# Designing a minibinder for a chytrid UspA domain

The target was a UspA domain-containing protein from Chytridiomycetes.

Target sequence: MSTQTDSVYKILVAANNTPASYKALEYAVDLCRKLKVEYKLLIVYFVALNPKQSLPYIDHLEKAYNMEIQSNAEKDVAECKSYLTKNYAGKVNYEFVEVEGEGETGPLIEEYINETHPDLGLFVVGTRNLGSLKRWALGSVSDYCLHHLHCPVTVVKDLDSHVEDGS

Starting minibinder: NVAEEIDDIIERVRAALEDPNLSPEFRAELEALARILFRIKRRAGGNPFDDDDRLTESSAAVLVRKAEALLEQLKEELEEEEAQQ

Backbone model:
């Protein structure tokens, strides 16, 4: 008999410690609280490192650059974990994961999902309001994911931040 | 500010690229340096709506100083190579 017909509904949010990413997270949490099925919220911080370079002087500079990326990621991860613990520990079935790889963040997200969560049910992204243009726009990572992921993508509008901080 | 410093270094790289006697190796290094500088400028807050990995202003300043030192080193090596001919 088949015993594995039920699967956990997986939702992924890419954390990057920005207002748009927190709005996407808040939406995903609210969705999870309304679900009547077993779910898992994946909150993933991606660390996209610059690739190794064949030109030795350039590679040295890129390694210094990668040290700064990793230092900033350490701070962001600490802030994200603190926020999650304060607001959602014991309230939502979530897992926080840090993923490191070489290349651009969009392709790294695609690779991670295809290799580790090919059964992902939903990817959630935020938008930014381009106030002077009266438009909503995806960032470069979110736009990549919309065009390349094979799962549904939900785009969440951040209706508050275009007036308050420009972040 | 960091953005102005980056622009100044990019102009110095562009000027160095105008040397008709550049070896392919030096040209490749200068072109790669320019690409890194544009990336630093973009990620240091040139577009606040870009959600790529961002650099703090202090991190960008560290990298700019290292990029400037590299440019000076490449210019010294180019002068030495040309003097051998």
């Amino acid at each position: 008999m088949s015993t594995q017909t039920d699967s956990v509904y997986k939702i992924l949010v890419a954390a990057n410690n920005t207002p748009a990413s927190y709005k996407a997270l808040e939406y995903a949490v609210d969705l999870c609280r309304k679900l009547k099925v077993e779910y898992k919220l994946l909150i993933v911080y991606f660390v996209a490192l610059n690739p190794k370079q064949s030109l030795p002087y350039i590679d040295h500079l890129e390694k210094a650059y990668n040290m700064e990326i990793q230092s900033n990621a350490e701070k962001d991860v600490a802030e994200c974990k603190s926020y999650l613990t304060k607001n959602y520990a014991g309230k939502v079935n979530y897992e926080f994961v840090e993923v490191e790889g070489e290349g651009e963040t969009g392709p790294l997200i695609e690779e991670y999902i295809n290799e580790t969560h090919p059964d992902l049910g939903l990817f959630v992204v935020g938008t930014r309001n381009l106030g002077s243009l009266k438009r909503w726009a995806l960032g470069s990572v979110s736009d990549y994911c919309l065009h390349h992921l094979h799962c549904p993508v939900t785009v969440v509008k951040d209706l508050d931040s275009h007036v308050e901080d420009g972040s | 500010n960091v953005a102005e410093e980056i622009d100044d270094i990019i102009e110095r790289v562009r000027a160095a690229l105008e040397d008709p006697n550049l070896s392919p190796e030096f040209r490749a290094e200068l072109e790669a340096l320019a690409r890194i500088l544009f990336r630093i400028k973009r990620r240091a807050g040139g577009n606040p709506f870009d959600d790529d990995d961002r650099l703090t202003e202090s991190s960008a300043a560290v990298l700019v100083r290292k990029a400037e030192a590299l440019l000076e080193q490449l210019k010294e090596e180019l002068e030495e190579e040309e003097a051998q001919q």

Every structure and every statement about binding below comes from computational prediction, not from measurement.

## The binder's loop and helix 3

The first mutant carried D53L, in the loop between the binder's helices 2 and 3, where the aspartate only grazed target T105. Predicted binding was about the same as for the starting design, which remained the best design so far.

The leucine packed against target Y45. Binder R39 gained hydrogen bonds to target N50 and Y65, and binder D51 gained one to target N16, while binder F49 lost its backbone hydrogen bond to target R128. The loop seemed able to accommodate a hydrophobic side chain here, but the rearranged contacts brought no clear benefit.

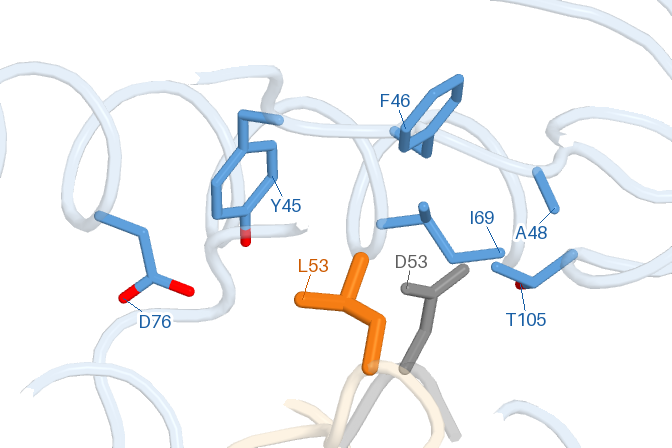
The site of D53L with nearby target residues including Y45, D76 and T105, showing the old side chain in gray, the new one in orange and the target's residues in blue. Dashes in these pictures mark polar contacts in a single prediction; the text goes by what most predictions agree on, which may be fewer bonds.

The next mutant combined R54E in the loop with L63K in helix 3. Binder R54 lay close to target R128, another positive charge, while binder L63 packed against target A64, Y65 and E68. Together the mutations were predicted to weaken binding greatly, and the mutant was set aside.

No reliable complex emerged. Reversing the charge beside R128 looks favorable on paper, so suspicion fell on the lysine, which would put a charge where leucine had covered a largely nonpolar patch. Because both changed at once, that remained an inference.

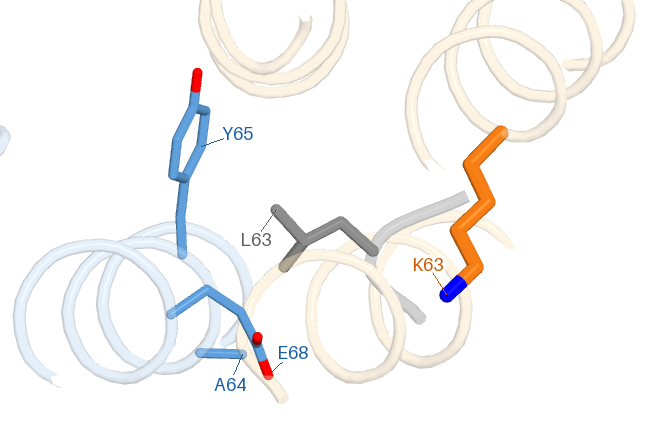
L63K beside target A64, Y65 and E68, with the mutant overlaid on the earlier design's pose.

## The helices facing target I58 and L61

A67G removed a methyl group from binder helix 3, where the alanine made only marginal contact with target L61. The prediction was for much weaker binding, so the alanine stayed.

The mutant could not be placed on the target with confidence. So faint a contact hardly explained the loss. Glycine favors helices far less than alanine does and can leave a cavity, so the mutation may have unsettled the helix that presented binder L63, K66 and L70 to the target.

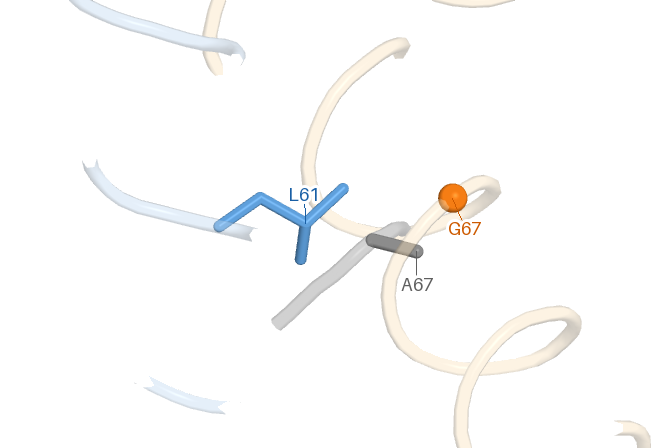
A67G shown with target L61.

In binder helix 2, L33Y replaced a leucine that just brushed target I58 and L61. This mutation was predicted to weaken binding severely and was not kept.

Again there was no dependable binding geometry. The leucine may have filled a snug space between the binder's helices and the target, poorly suited to a rigid ring with a polar hydroxyl. A residue can matter for shape even when it has little direct contact with its partner.

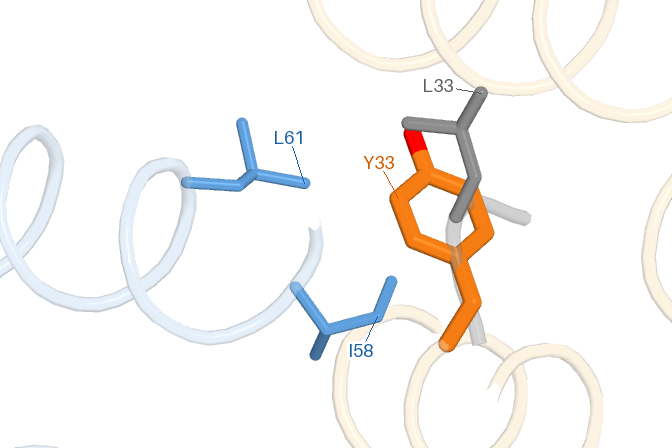
L33Y shown with target I58 and L61.

## The loop near target S140 and the helices near target Y65

F49Y added a hydroxyl to a loop phenylalanine that packed on target L130 and made a backbone hydrogen bond to target R128. It left predicted binding essentially unchanged, and the starting design was retained.

The tyrosine still lay against L130 and also reached target A137. Its backbone now paired with that of target S140, in place of the bond to R128. Either aromatic ring evidently fitted, probably because the site had room for the hydroxyl.

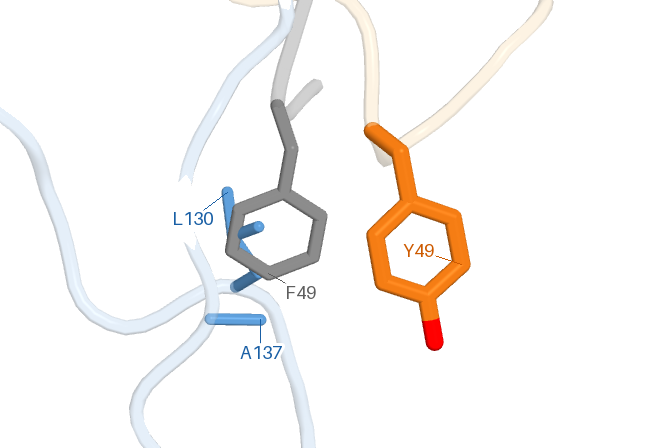
F49Y with target L130 and A137, with the old binder overlaid on the new pose.

L33K and D50N were then made together. Binder L33 was the leucine at the edge of target I58 and L61, and binder D50 formed a hydrogen bond with target S140. A large loss of binding was predicted, and neither mutation was carried forward.

No trustworthy pose was found. Asparagine keeps the shape of aspartate and can still form hydrogen bonds, whereas lysine brings a charge into nonpolar surroundings. Given the result with tyrosine, position 33 was the likelier source of trouble, although this pair could not establish it.

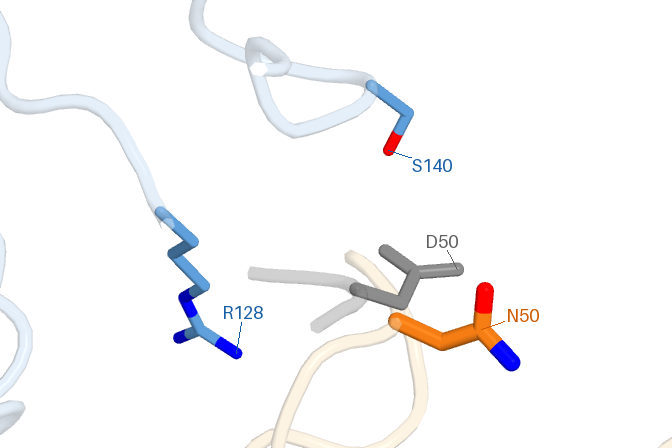
D50N with target R128 and S140, with the mutant overlaid on the earlier design's pose.

L63F put an aromatic ring in place of the helix 3 leucine that rested on target A64, Y65 and E68. It was predicted to weaken binding, so the leucine was kept.

The phenylalanine touched the same target residues, but other contacts shifted. Binder R39 lost its packing on Y65 and gained a hydrogen bond to target N50, and binder F49 lost its backbone bond to target R128. The larger ring may have nudged the partners out of their best fit. Alongside the mutant containing L63K, this suggested that both shape and hydrophobicity mattered here.

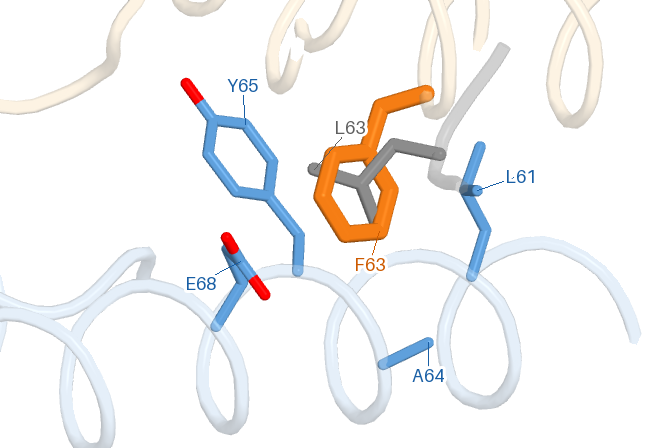
L63F among target L61, A64, Y65 and E68.

Another mutant paired I36R with D50H. Binder I36, in helix 2, packed against target I58, L61 and E62, while binder D50 supplied the hydrogen bond to target S140. Binding was predicted to be far weaker, and the starting design remained the best design so far.

The prediction gave no convincing complex. Arginine might in principle pair with E62, but it would replace a compact hydrophobic group beside I58 and L61 and crowd a second positive charge near binder R39. The bulkier histidine could also have disturbed the loop, and the two effects could not be separated.

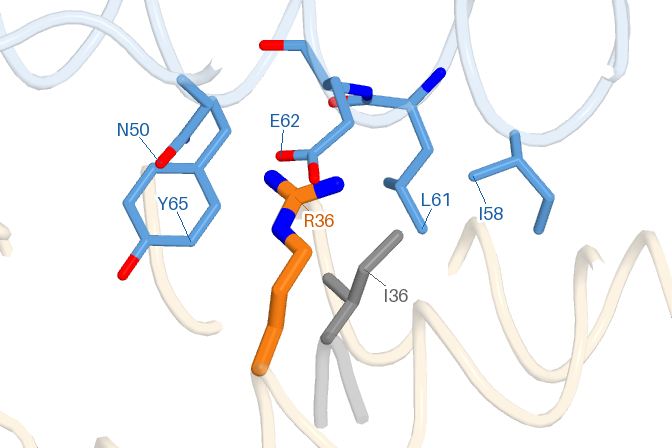
I36R with target N50, I58, L61, E62 and Y65, with the mutant overlaid on the earlier design's pose.

F49Q exchanged the loop's phenylalanine, with its packing on target L130 and backbone bond to target R128, for a flexible polar residue. The mutation made little difference to predicted binding and was not adopted.

The glutamine only skimmed target L138 and S140. Since phenylalanine, tyrosine and glutamine all fared similarly, the ring's contact with L130 probably contributed little. A hydrophobic contact that looks convincing in a model is not always needed.

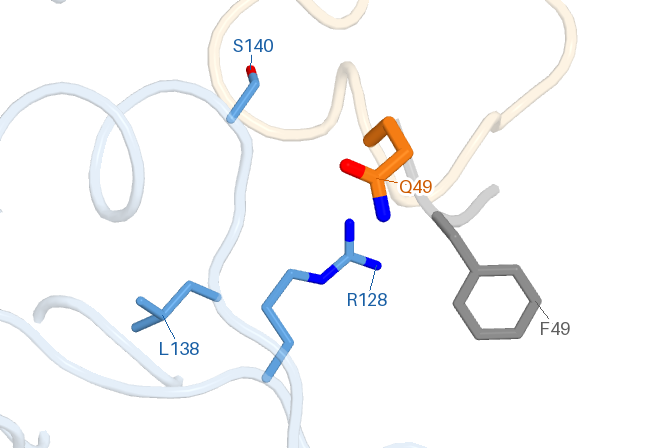
F49Q with target R128, L138 and S140, with the old binder overlaid on the new pose.

## Helix 2 near target Y57 and the loop's flanks

E29D and D53A shortened two acidic side chains and removed the charge from one of them. Binder E29, in helix 2, packed on target L55 and Y57, and binder D53 lay just within reach of target T105. The pair was predicted to strengthen binding, and this mutant became the best design so far.

Both new residues made only light contact, D29 with target L55, Y57 and I58, and A53 with target N16, Y45 and D76. Elsewhere, binder R39 gained a hydrogen bond to target N50, and binder D51 gained a backbone bond to target N16. The backbone of binder F49 switched from target R128 to target S140. Binder D50 lost its bond to S140, and binder L70 lost its packing on target L61.

Removing a negative charge near D76 may have helped the loop settle, but D53L had removed that charge too, without benefit. Any gain might therefore have depended on alanine's small size, on the shorter acid at position 29, or on both.

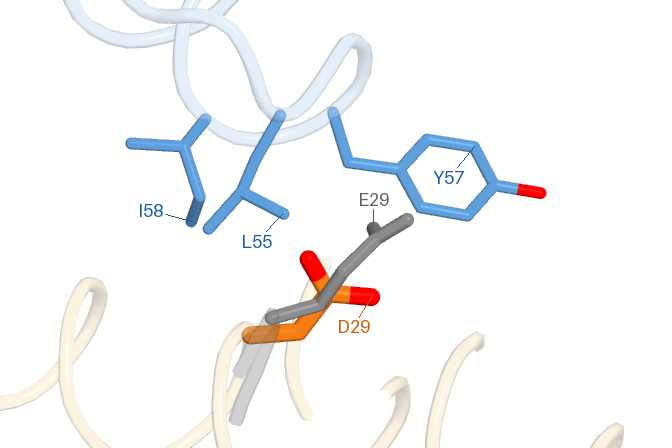
E29D with target L55, Y57 and I58.

N47D was made on this new background, at a loop asparagine with no consistent target contact. Stronger binding was predicted, so the best design so far now carried E29D, N47D and D53A.

The aspartate made no consistent contact either, leaving the gain unexplained by the interface contacts. It may have favored the loop's bound shape, or offered a longer-range attraction to positive target residues such as R128.

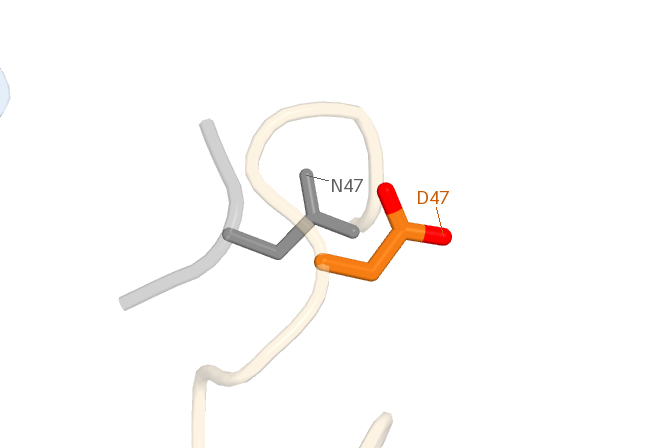
N47D, with no target residue near enough to be drawn.

## The loop between target S142 and N72, and its neighbor on helix 2

The next mutant carried two loop mutations, D51E and T56D. Binder D51 packed on target G139 and V141 and formed hydrogen bonds with target N16, the backbones of V141 and S142, and the S142 side chain. Binder T56 only grazed target N72. This combination was predicted to weaken binding relative to the best design so far and was dropped.

The glutamate preserved the aspartate's contacts and added packing on S142. Binder D56 gained a backbone hydrogen bond to N72 and a salt bridge with target K75, and binder R43 reached target I69. However, binder D52 lost its packing on target T105 and V141. The longer side chain at position 51 may have displaced its neighbor, though T56D could also have shifted the loop. New contacts did not guarantee a better design.

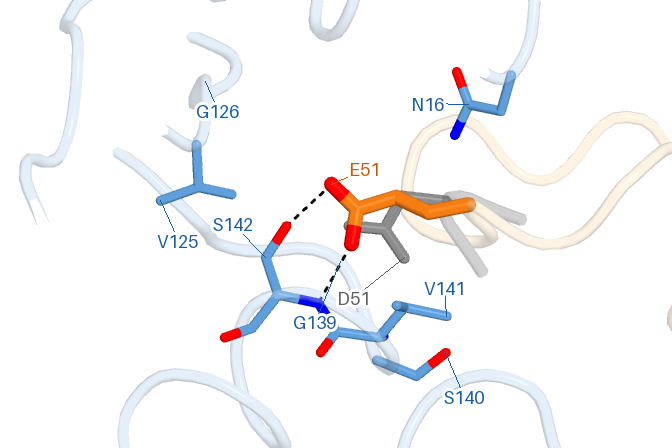
D51E with target residues including N16, G139, S140, V141 and S142.

R39N and R54P replaced two binder arginines. R39, in helix 2, made a salt bridge with target E62, formed a hydrogen bond with target N50 and packed on target Y65. R54 still sat near the like charge of target R128. Predicted binding fell sharply, and the mutant was discarded.

No pose could be assigned with confidence. Asparagine is neutral and much shorter than arginine, so it could not keep the salt bridge and was unlikely to span the other contacts. Proline might also have strained the loop, a possibility this mutant alone could not exclude.

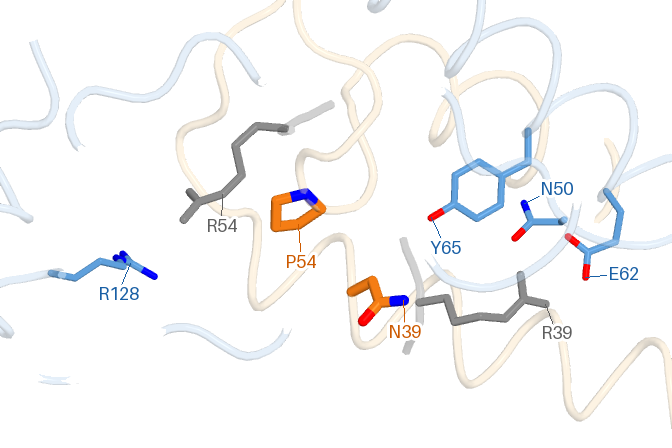
R39N and R54P with target N50, E62, Y65 and R128, with the mutant overlaid on the earlier design's pose.

R54P was then combined with T56P, replacing the arginine near target R128 and the threonine at the fringe of target N72. Binding was predicted to stay about level, so the best design so far was unchanged.

Binder P54 packed on target T18, and binder P56 on N72. The loop's tolerance of both prolines pointed to R39N as the likely cause of the previous loss. Removing the like-charge pair brought no evident gain, suggesting that its repulsion had been mild or was offset by the prolines.

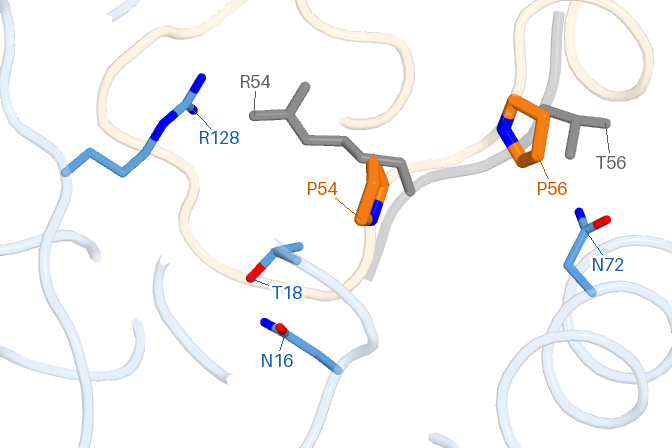
R54P and T56P with target N16, T18, N72 and R128.

D50N was tried alone, at an aspartate that in the best design so far made a backbone hydrogen bond to target R128. No appreciable change in binding was predicted, and the aspartate was retained.

The asparagine made only glancing contact with target R128 and S140, so the charge appeared dispensable. This supported L33K as the cause of the earlier double mutant's loss, with the caution that the loop's contacts had changed since then.

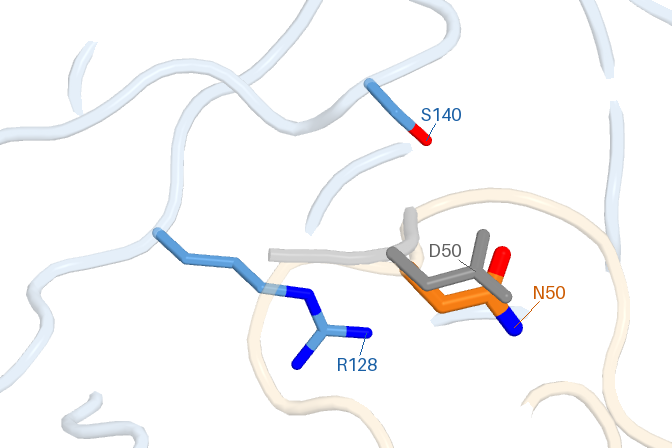
D50N with target R128 and S140.

## What the target wants from a binder

The best design overall carried E29D, N47D and D53A. It had a confidently modelled interface and was predicted to bind more strongly than the starting design.

Final sequence: NVAEEIDDIIERVRAALEDPNLSPEFRADLEALARILFRIKRRAGGDPFDDDARLTESSAAVLVRKAEALLEQLKEELEEEEAQQ

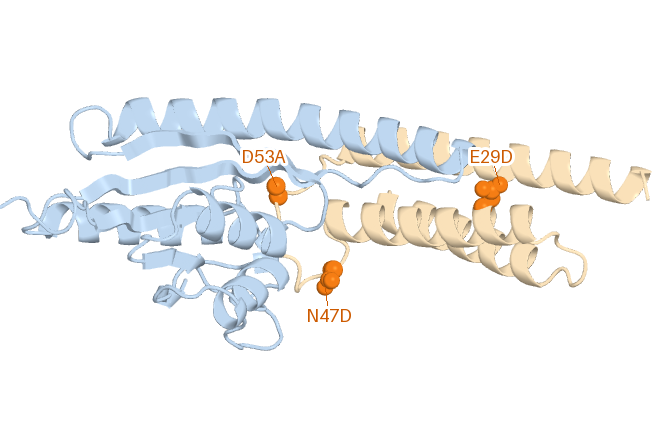
The whole final complex, with the target in pale blue, the binder in pale orange and the side chains that differ from the start as orange spheres.

The predictions favored a close, largely hydrophobic fit along the target's surface from L55 to E68. Binder A28, A32, I36, I40 and L63 supplied much of it, with binder L70, Q73, L74 and E77 gathered around target Y57, although several of these were never varied. Leucine was preferred at binder positions 33 and 63, and alanine at 67. Arginine at 39 appeared important for reaching target N50, E62 and Y65 at once.

In the binder's loop, the predictions favored keeping the short aspartates at 51 and 52, set against target G139 to S142 and T105. They also favored aspartate at 47, and alanine at 53 together with aspartate at 29 on helix 2. Positions 49, 50, 54 and 56 tolerated some substitutions without gaining from them.

The changes to avoid were aromatic rings at binder positions 33 and 63 and glycine at 67. Evidence from paired mutations also argued, less directly, against positive charges at 33, 36 and 63, shortening R39, and combining D51E with T56D.